Mutations in a minibinder against a glutathione S-transferase family protein

The target is a glutathione S-transferase family protein from Porticoccaceae.

Target sequence: MLKLHGVAVSNYYSMVKLALLEKGIDFEEVRTPPSQEPEFLQMSPLGKIPCIETPNGFLSESVAIIEYLEDLDPEPPLYPLDAFESGKVRQLVQLLVLYVEMPVRRLLNHVFFGGDLADYTRQEVQEALDRSLPALQRAAKFSPYVTGGTFTAADIVCYYTGILVTMMTEKVYGTDRMLEVEGYSDWLAVMRQRPKVQEVDTCMHETMKTFFDNKS

Starting binder sequence: MKTEAEKEFDRLLEKLREYFRTGDPEAFTDEDADRIIELAREVDPEDREEIAMHVFGIIRFMRR

Predicted complex (target, then binder):
Amino acid sequence: MLKLHGVAVSNYYSMVKLALLEKGIDFEEVRTPPSQEPEFLQMSPLGKIPCIETPNGFLSESVAIIEYLEDLDPEPPLYPLDAFESGKVRQLVQLLVLYVEMPVRRLLNHVFFGGDLADYTRQEVQEALDRSLPALQRAAKFSPYVTGGTFTAADIVCYYTGILVTMMTEKVYGTDRMLEVEGYSDWLAVMRQRPKVQEVDTCMHETMKTFFDNKS
Amino acid sequence: MKTEAEKEFDRLLEKLREYFRTGDPEAFTDEDADRIIELAREVDPEDREEIAMHVFGIIRFMRR
């Protein structure tokens, strides 16, 4: 049985969990925080989560894991069979990870853990989003899904990335910058009606409740 | 005997538990979230990062 290592509140963990559920692949969740301990580095080269454990070994990097799951069990598909359409999905995934998620994660330590946020970093992230959110608008269709009429890996990535951008930009800049992307709000509502999305969100909420119930 | 920080932390935990019991977003506000995260640095430093991650996860659900 596949083991999914990570923590429930992690953006990248949620992406892999949703992919597993949408494909109907059985898995065990193993609470594993990120770590630089040698034992964990042998499982995940950067010590980051998520990481999956299989009979053949370990695999990290959320997008690589999702692509592995597609190869392992191609139905239901997360990528179109047509090569060009599959390329369009991969293009959107890359745009979201590299030019939306990674820049906005520079705010993460300040927002989540109270770390310092330099003025130039604050400005650089704003400028990065000034370029990447219009690029997302140009590349996405939201009709009703990110790349068109079918649910793909691009929707999985966009759902969790968009939520992170909302949280970070509201806290740091006083406004939800995802609202600049036409079609996003309606698409977000479509995503929230998917049973497997609801399941990930409900399980995350229950994990949080349990964590705080156990505080004395 | 609990410190004032510990007492305030406990009060904020009870507000958070009230949110879980009722679903009422007014039970635990953004200001409460900022405060409990700050207090965790003193009151529960070993868990402070996990507390922060979970509190922000909850705020995310309340703002859907």

Every structure and every verdict on binding here comes from computation, not experiment.

Step 1. Phe56→Val shrinks a residue in the binder's third helix that rests against target Val111 and Phe112. The modelled interface deteriorates sharply. Valine keeps target Phe112 and reaches Met167 but loses Val111, and the salt bridge from binder Asp44 to target Lys215 disappears. A short, branched side chain probably covers this hydrophobic patch poorly.

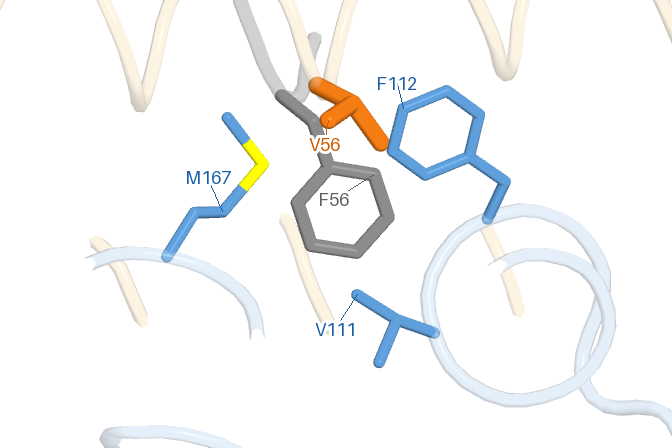
Phe56→Val beside target Val111, Phe112 and Met167, with the old side chain gray, the new one orange and target residues blue. The close-ups each come from a single predicted structure, whose polar contacts are dashed; the text follows the consensus of the predictions, so the two can differ.

Step 2. Arg60→Tyr, one turn along, replaces a residue lying against target Ile163 and Met204. The variant scores above the start and becomes the working design. Tyrosine contacts target Met167 and Glu170 instead, and its ring may suit this largely nonpolar surface better than a flexible, charged chain.

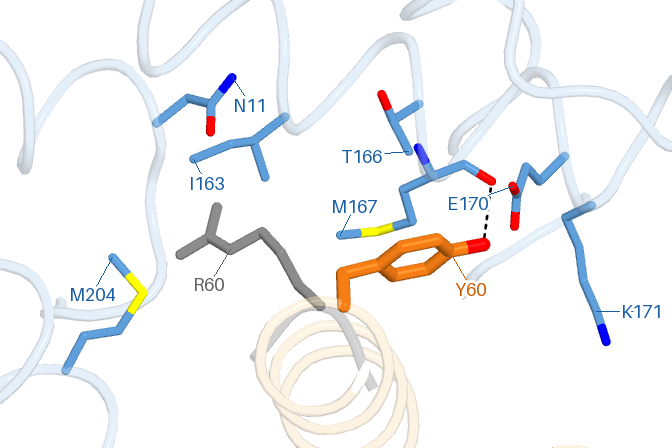
Arg60→Tyr among target Ile163, Met167, Glu170 and Met204.

Step 3. Leu16→Ser alters a first-helix residue that touches target Phe212. The mutation is predicted to destabilize the complex strongly. Serine still touches that ring, but binder Met53, Phe56 and Ile58 each lose a contact, suggesting that leucine's bulk also helps position the third helix.

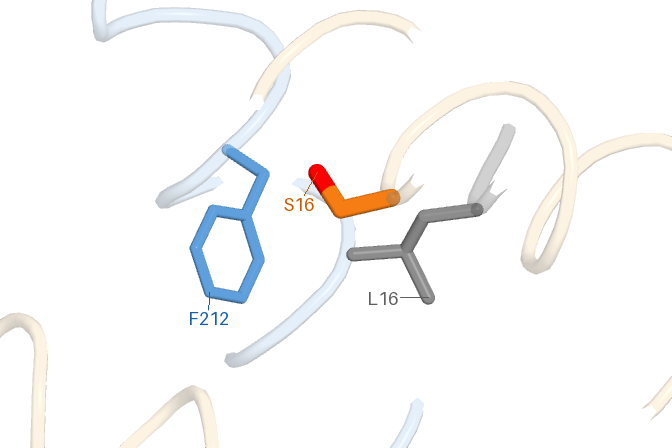
Leu16→Ser next to target Phe212.

Step 4. Tyr60→Ala/Phe61→Ile/Arg64→Phe reworks the binder's C-terminal end, where Tyr60 meets target Met167 and Glu170, Phe61 meets target Asp201 and Met204, and Arg64 grazes target Arg192. The result scores far below the working design. Alanine keeps only Met167, isoleucine contacts target Met204, His205 and Met208, and phenylalanine lies against Arg192, with a backbone hydrogen bond. Lost aromatic surface at 60 and 61 is a plausible cause, though no mutation is isolated.

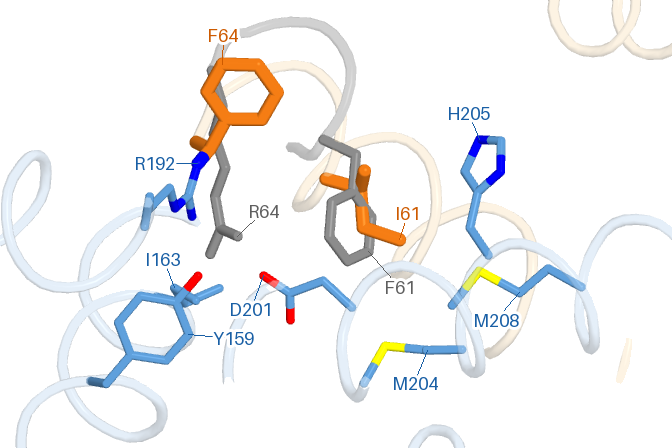
Phe61→Ile/Arg64→Phe with target Arg192, Asp201, Met204, His205 and Met208.

Step 5. Arg17→Lys/Phe20→Leu/Phe56→Gln spans two helices. Binder Arg17 hydrogen-bonds to the target backbone at Phe212 and Lys215, Phe20 covers target His205, Met208, Lys209 and Phe212, and Phe56 touches target Val111, Phe112 and Lys171. The modelled interface deteriorates. Lysine bonds to target Ser216 instead, leucine retains only Lys209, and glutamine gives up Lys171. Either missing ring could contribute, as could the lost backbone bonds.

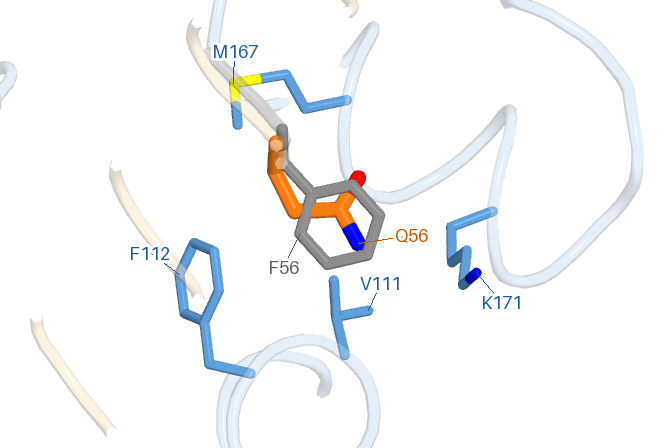
Phe56→Gln with target Val111, Phe112, Met167 and Lys171.

Step 6. Phe20→Leu alone removes the first-helix ring that covers target His205, Met208, Lys209 and Phe212. It scores below the working design. Leucine holds the latter two but misses His205 and Met208, so it seems too small for this stretch of target helix, which may explain part of step 5.

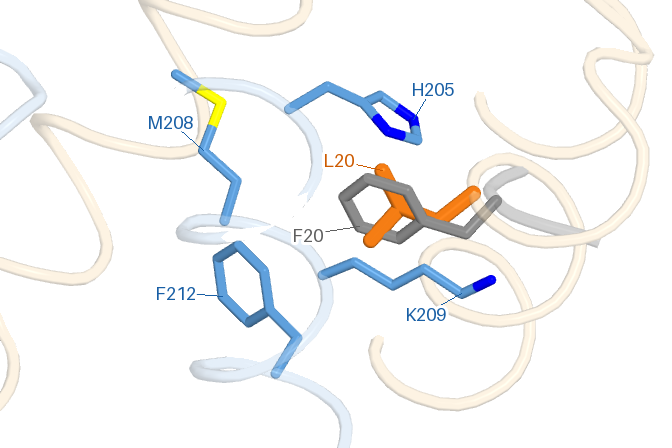
Phe20→Leu against target His205, Met208, Lys209 and Phe212.

Step 7. Arg48→Met replaces a third-helix residue that hydrogen-bonds to the backbone of target Phe113. Predicted stability is essentially unchanged, and the mutation is not kept. Methionine only brushes Phe113, while binder Arg41 takes up a bond to that backbone and may compensate.

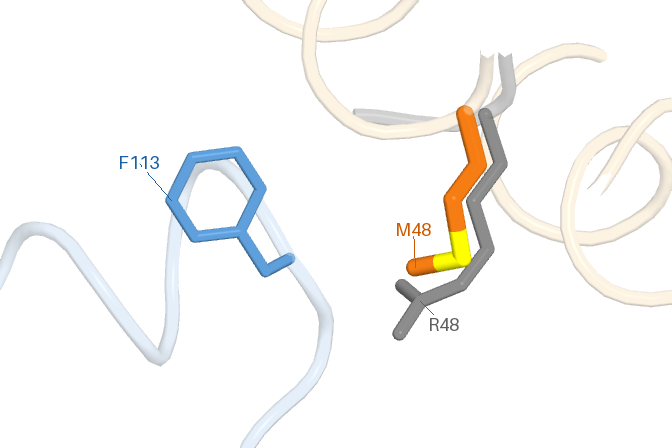
Arg48→Met near target Phe113.

Step 8. Glu49→Asp shortens the neighbouring acid, which leans on target Phe113. The variant scores about level with the working design and is set aside. Aspartate preserves the contact, so the extra methylene appears unimportant.

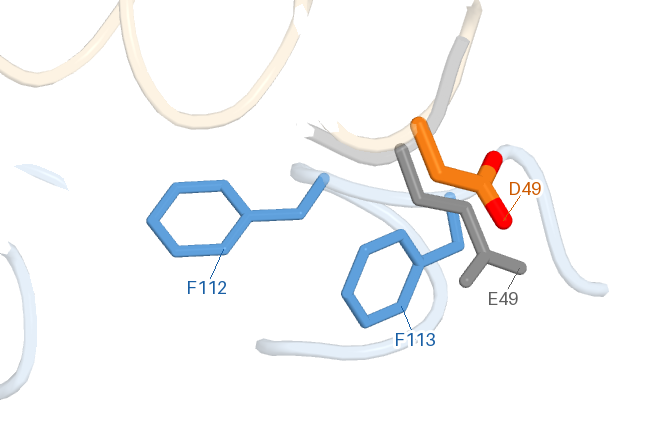
Glu49→Asp near target Phe112 and Phe113.

Step 9. Leu16→Met/Glu50→Pro/Ile51→Leu changes three interface residues. Leu16 touches target Phe212, Glu50 pairs with target Arg31 and rests on Phe211, and Ile51 contacts target Phe211, Phe212 and Lys215. The variant scores far below the working design. It cannot be placed reliably on the target, so its contacts are unknown. Proline removes a charge and may distort the third helix, but the other mutations could share the blame.

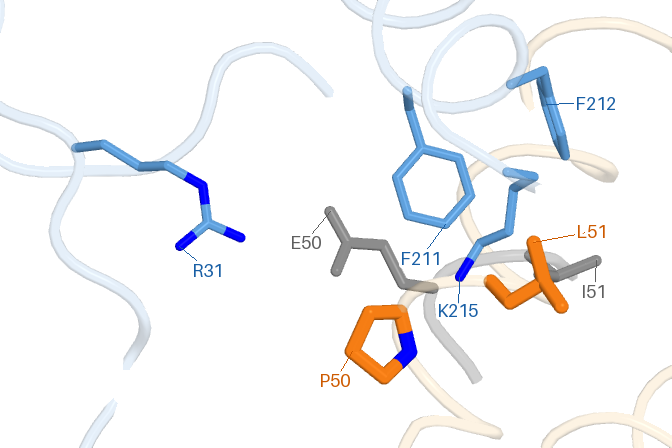
Glu50→Pro/Ile51→Leu laid onto the earlier design's pose, with target Arg31, Phe211, Phe212 and Lys215.

Step 10. Asp34→Asn neutralizes a second-helix residue that forms a salt bridge with target Lys171. This is predicted to destabilize the complex. Asparagine hydrogen-bonds to the same lysine, and since the two side chains are similar in shape, the missing charge is the likely cost.

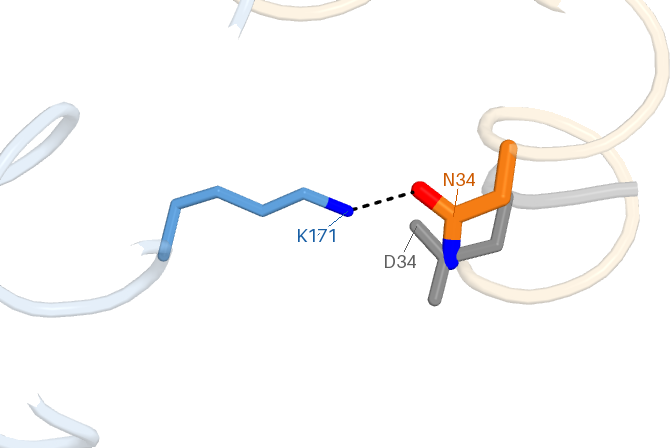
Asp34→Asn facing target Lys171.

Step 11. Arg63→Met, at the end of the third helix, changes a residue with no persistent target contact in the working design. The modelled interface deteriorates severely, and no dependable binding position emerges. The contacts do not explain this, although positive charge near target Glu170 may matter.

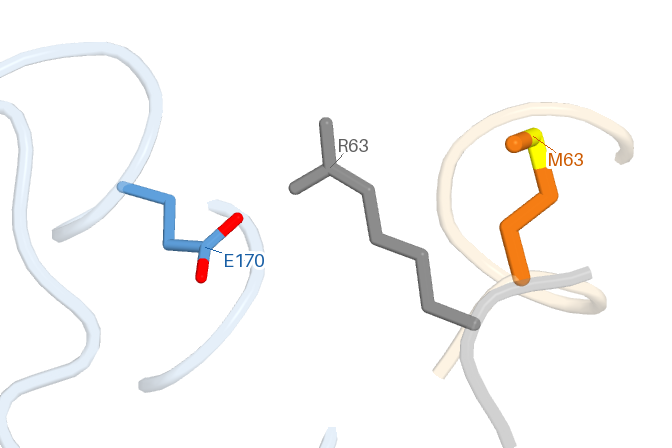
Arg63→Met laid onto the earlier design's pose, near target Glu170.

Step 12. Glu49→Phe puts a ring where the acid leans on target Phe113. The modelled interface neither improves nor deteriorates, and glutamate stays. Phenylalanine touches the same residue, while binder Tyr60 shifts from target Glu170 to Ile163 and Arg192. Together with step 8, this suggests that position 49 tolerates very different side chains.

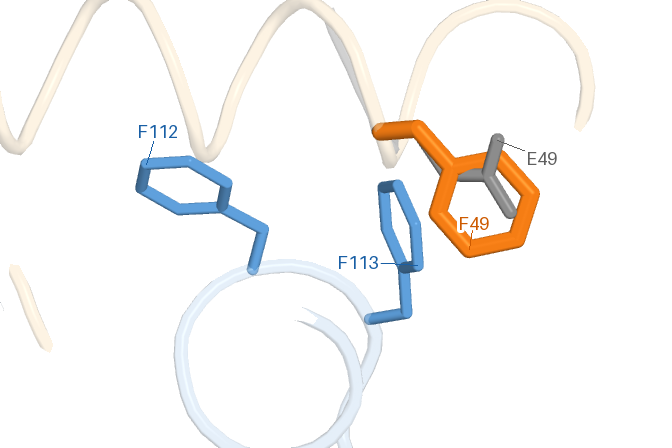
Glu49→Phe near target Phe112 and Phe113.

Step 13. Arg63→Lys swaps one basic residue for another where arginine has no lasting target partner. The mutation is predicted to stabilize the complex and is carried forward. Lysine forms a salt bridge with target Glu170. Given the methionine result, the site seems to favor a positive charge, which lysine may position better.

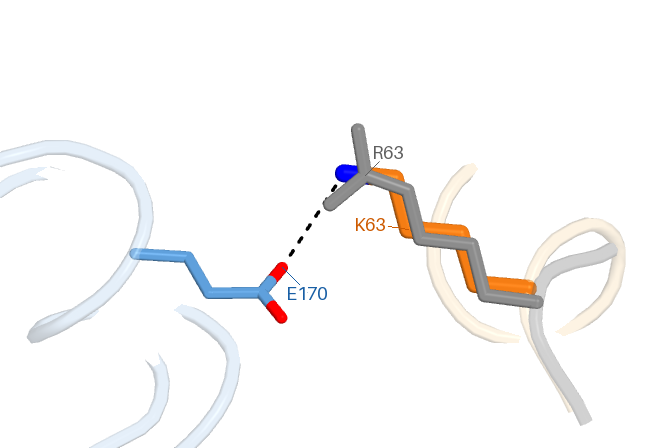
Arg63→Lys near target Glu170.

Step 14. Arg17→Lys/Asp34→Ser/Gly57→Tyr involves all three helices. Arg17 bonds to the target backbone at Phe212 and Lys215, Asp34 pairs with target Lys171, and Gly57 scarcely reaches target Met167 and Met208. The modelled interface improves, and all three mutations enter the working design. Lysine keeps only the Lys215 bond, and serine has no regular partner. Tyrosine packs against target Val9, Ile163, Met167, Met204 and Met208 and hydrogen-bonds to Asn11, while binder Arg64 gains a salt bridge with target Asp176. Filling the hydrophobic space beside glycine plausibly outweighs the lost Lys171 pairing, though the tyrosine is not tested alone.

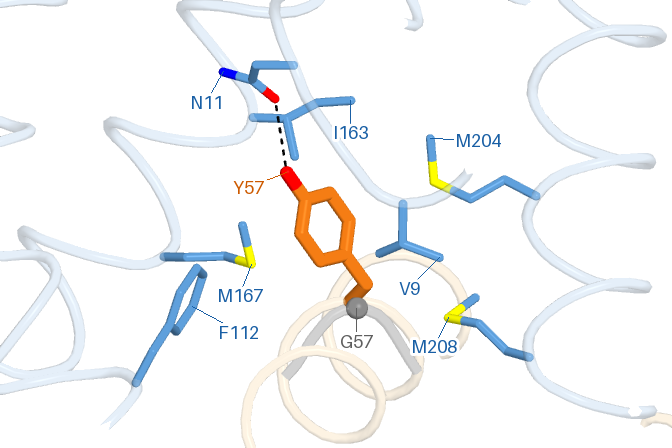
Gly57→Tyr among target Val9, Asn11, Ile163, Met167, Met204 and Met208.

Step 15. Ile59→Asn makes a third-helix position polar where isoleucine has no consistent target contact. Predicted binding stays about the same, and the mutation is dropped. Asparagine finds no partner either, which probably accounts for the indifference.

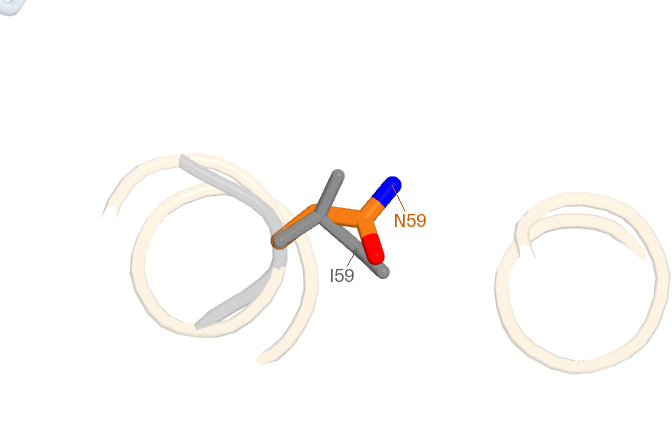
Ile59→Asn, with no target residue close enough to draw.

Step 16. Asp44→Asn removes the charge from a binder loop residue salt-bridged to target Lys215. The variant falls far below the working design. Asparagine hardly reaches the lysine, and binder Ile51 also loses contact with it. The charge pair likely holds the target's C-terminal tail against the binder.

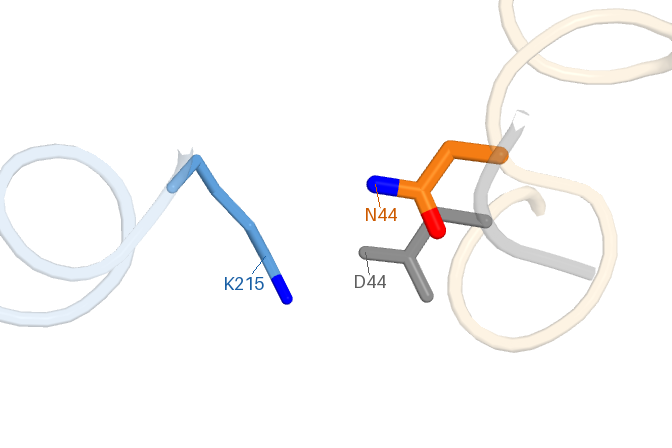
Asp44→Asn beside target Lys215.

Step 17. Phe20→Leu recurs in the updated working design, where the ring still covers target His205, Met208, Lys209 and Phe212. Again the modelled interface deteriorates. Leucine touches Met208 and Lys209 and makes a backbone hydrogen bond to His205, but loses Phe212. The intervening gains apparently do not replace the ring's broad coverage.

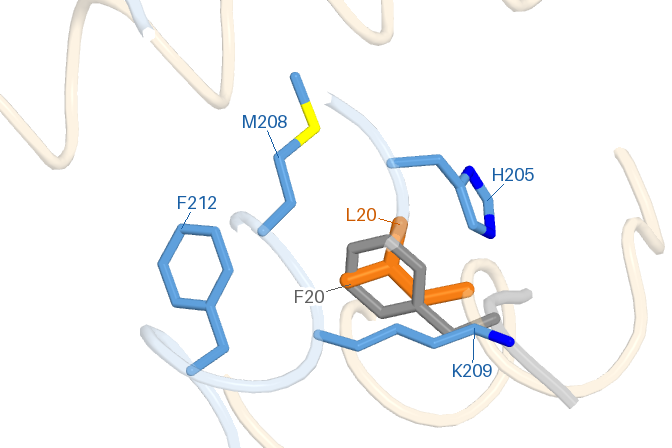
Phe20→Leu with target His205, Met208, Lys209 and Phe212.

Step 18. Phe20→Arg places a long, charged chain at the same site, facing target His205, Met208, Lys209 and Phe212. It is predicted to destabilize the complex greatly. Arginine hydrogen-bonds to the target backbone at Met208 and Lys209 and forms a salt bridge with Asp213, yet packs only against Lys209. These polar links seem a poor substitute for aromatic packing.

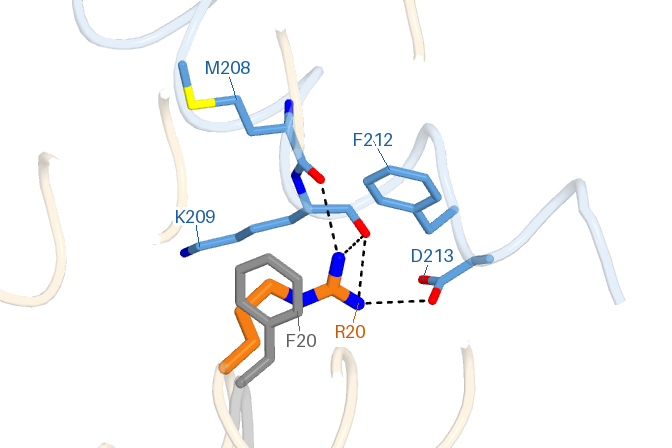
Phe20→Arg, with the old binder laid onto the new pose, near target Met208, Lys209, Phe212 and Asp213.

The best design is that of step 14, which carries Arg17→Lys/Asp34→Ser/Gly57→Tyr/Arg60→Tyr/Arg63→Lys. It scores far above the start, and its interface is predicted with confidence.

Final binder sequence: MKTEAEKEFDRLLEKLKEYFRTGDPEAFTDEDASRIIELAREVDPEDREEIAMHVFYIIYFMKR

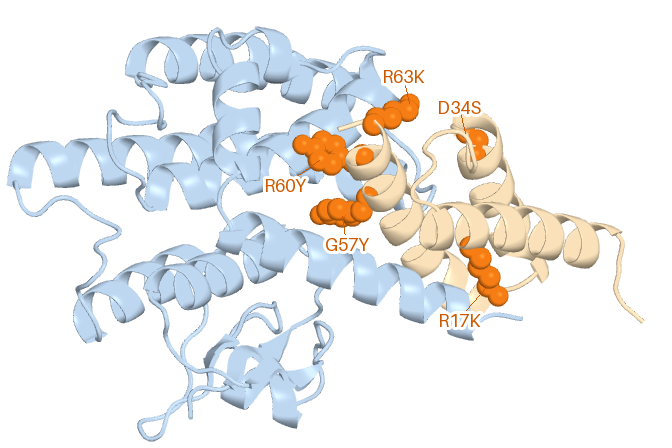
The final complex, with the target pale blue, the binder pale orange and side chains that differ from the start as orange spheres.

Against this target, the predictions favor large side chains on its hydrophobic surfaces. In the binder's first helix, Leu16 meets target Phe212, and Phe20 spans the target helix from His205 to Phe212. In the third helix, Phe56 covers target Val111 and Phe112, and Tyr60 lies on target Ile163, Thr166 and Met167. Tyr57, favored as part of a triple mutation, sits among the target's methionines. Binder Ile51, His54, Ile58 and Phe61 add packing but are not tested individually.

Around this core, the predictions favor an acid at binder position 44 for target Lys215. They also favor lysine at 63, although in the final model it is binder Arg64 that pairs with target Glu170. Aspartate beats asparagine at 34, yet serine is accommodated there alongside Lys17 and Tyr57. Positions 48, 49 and 59 tolerate the substitutions tried. The changes to avoid are shrinking binder residues 16, 20 or 56, putting arginine at 20, neutralizing 44 or 63 and, less certainly, placing proline at 50.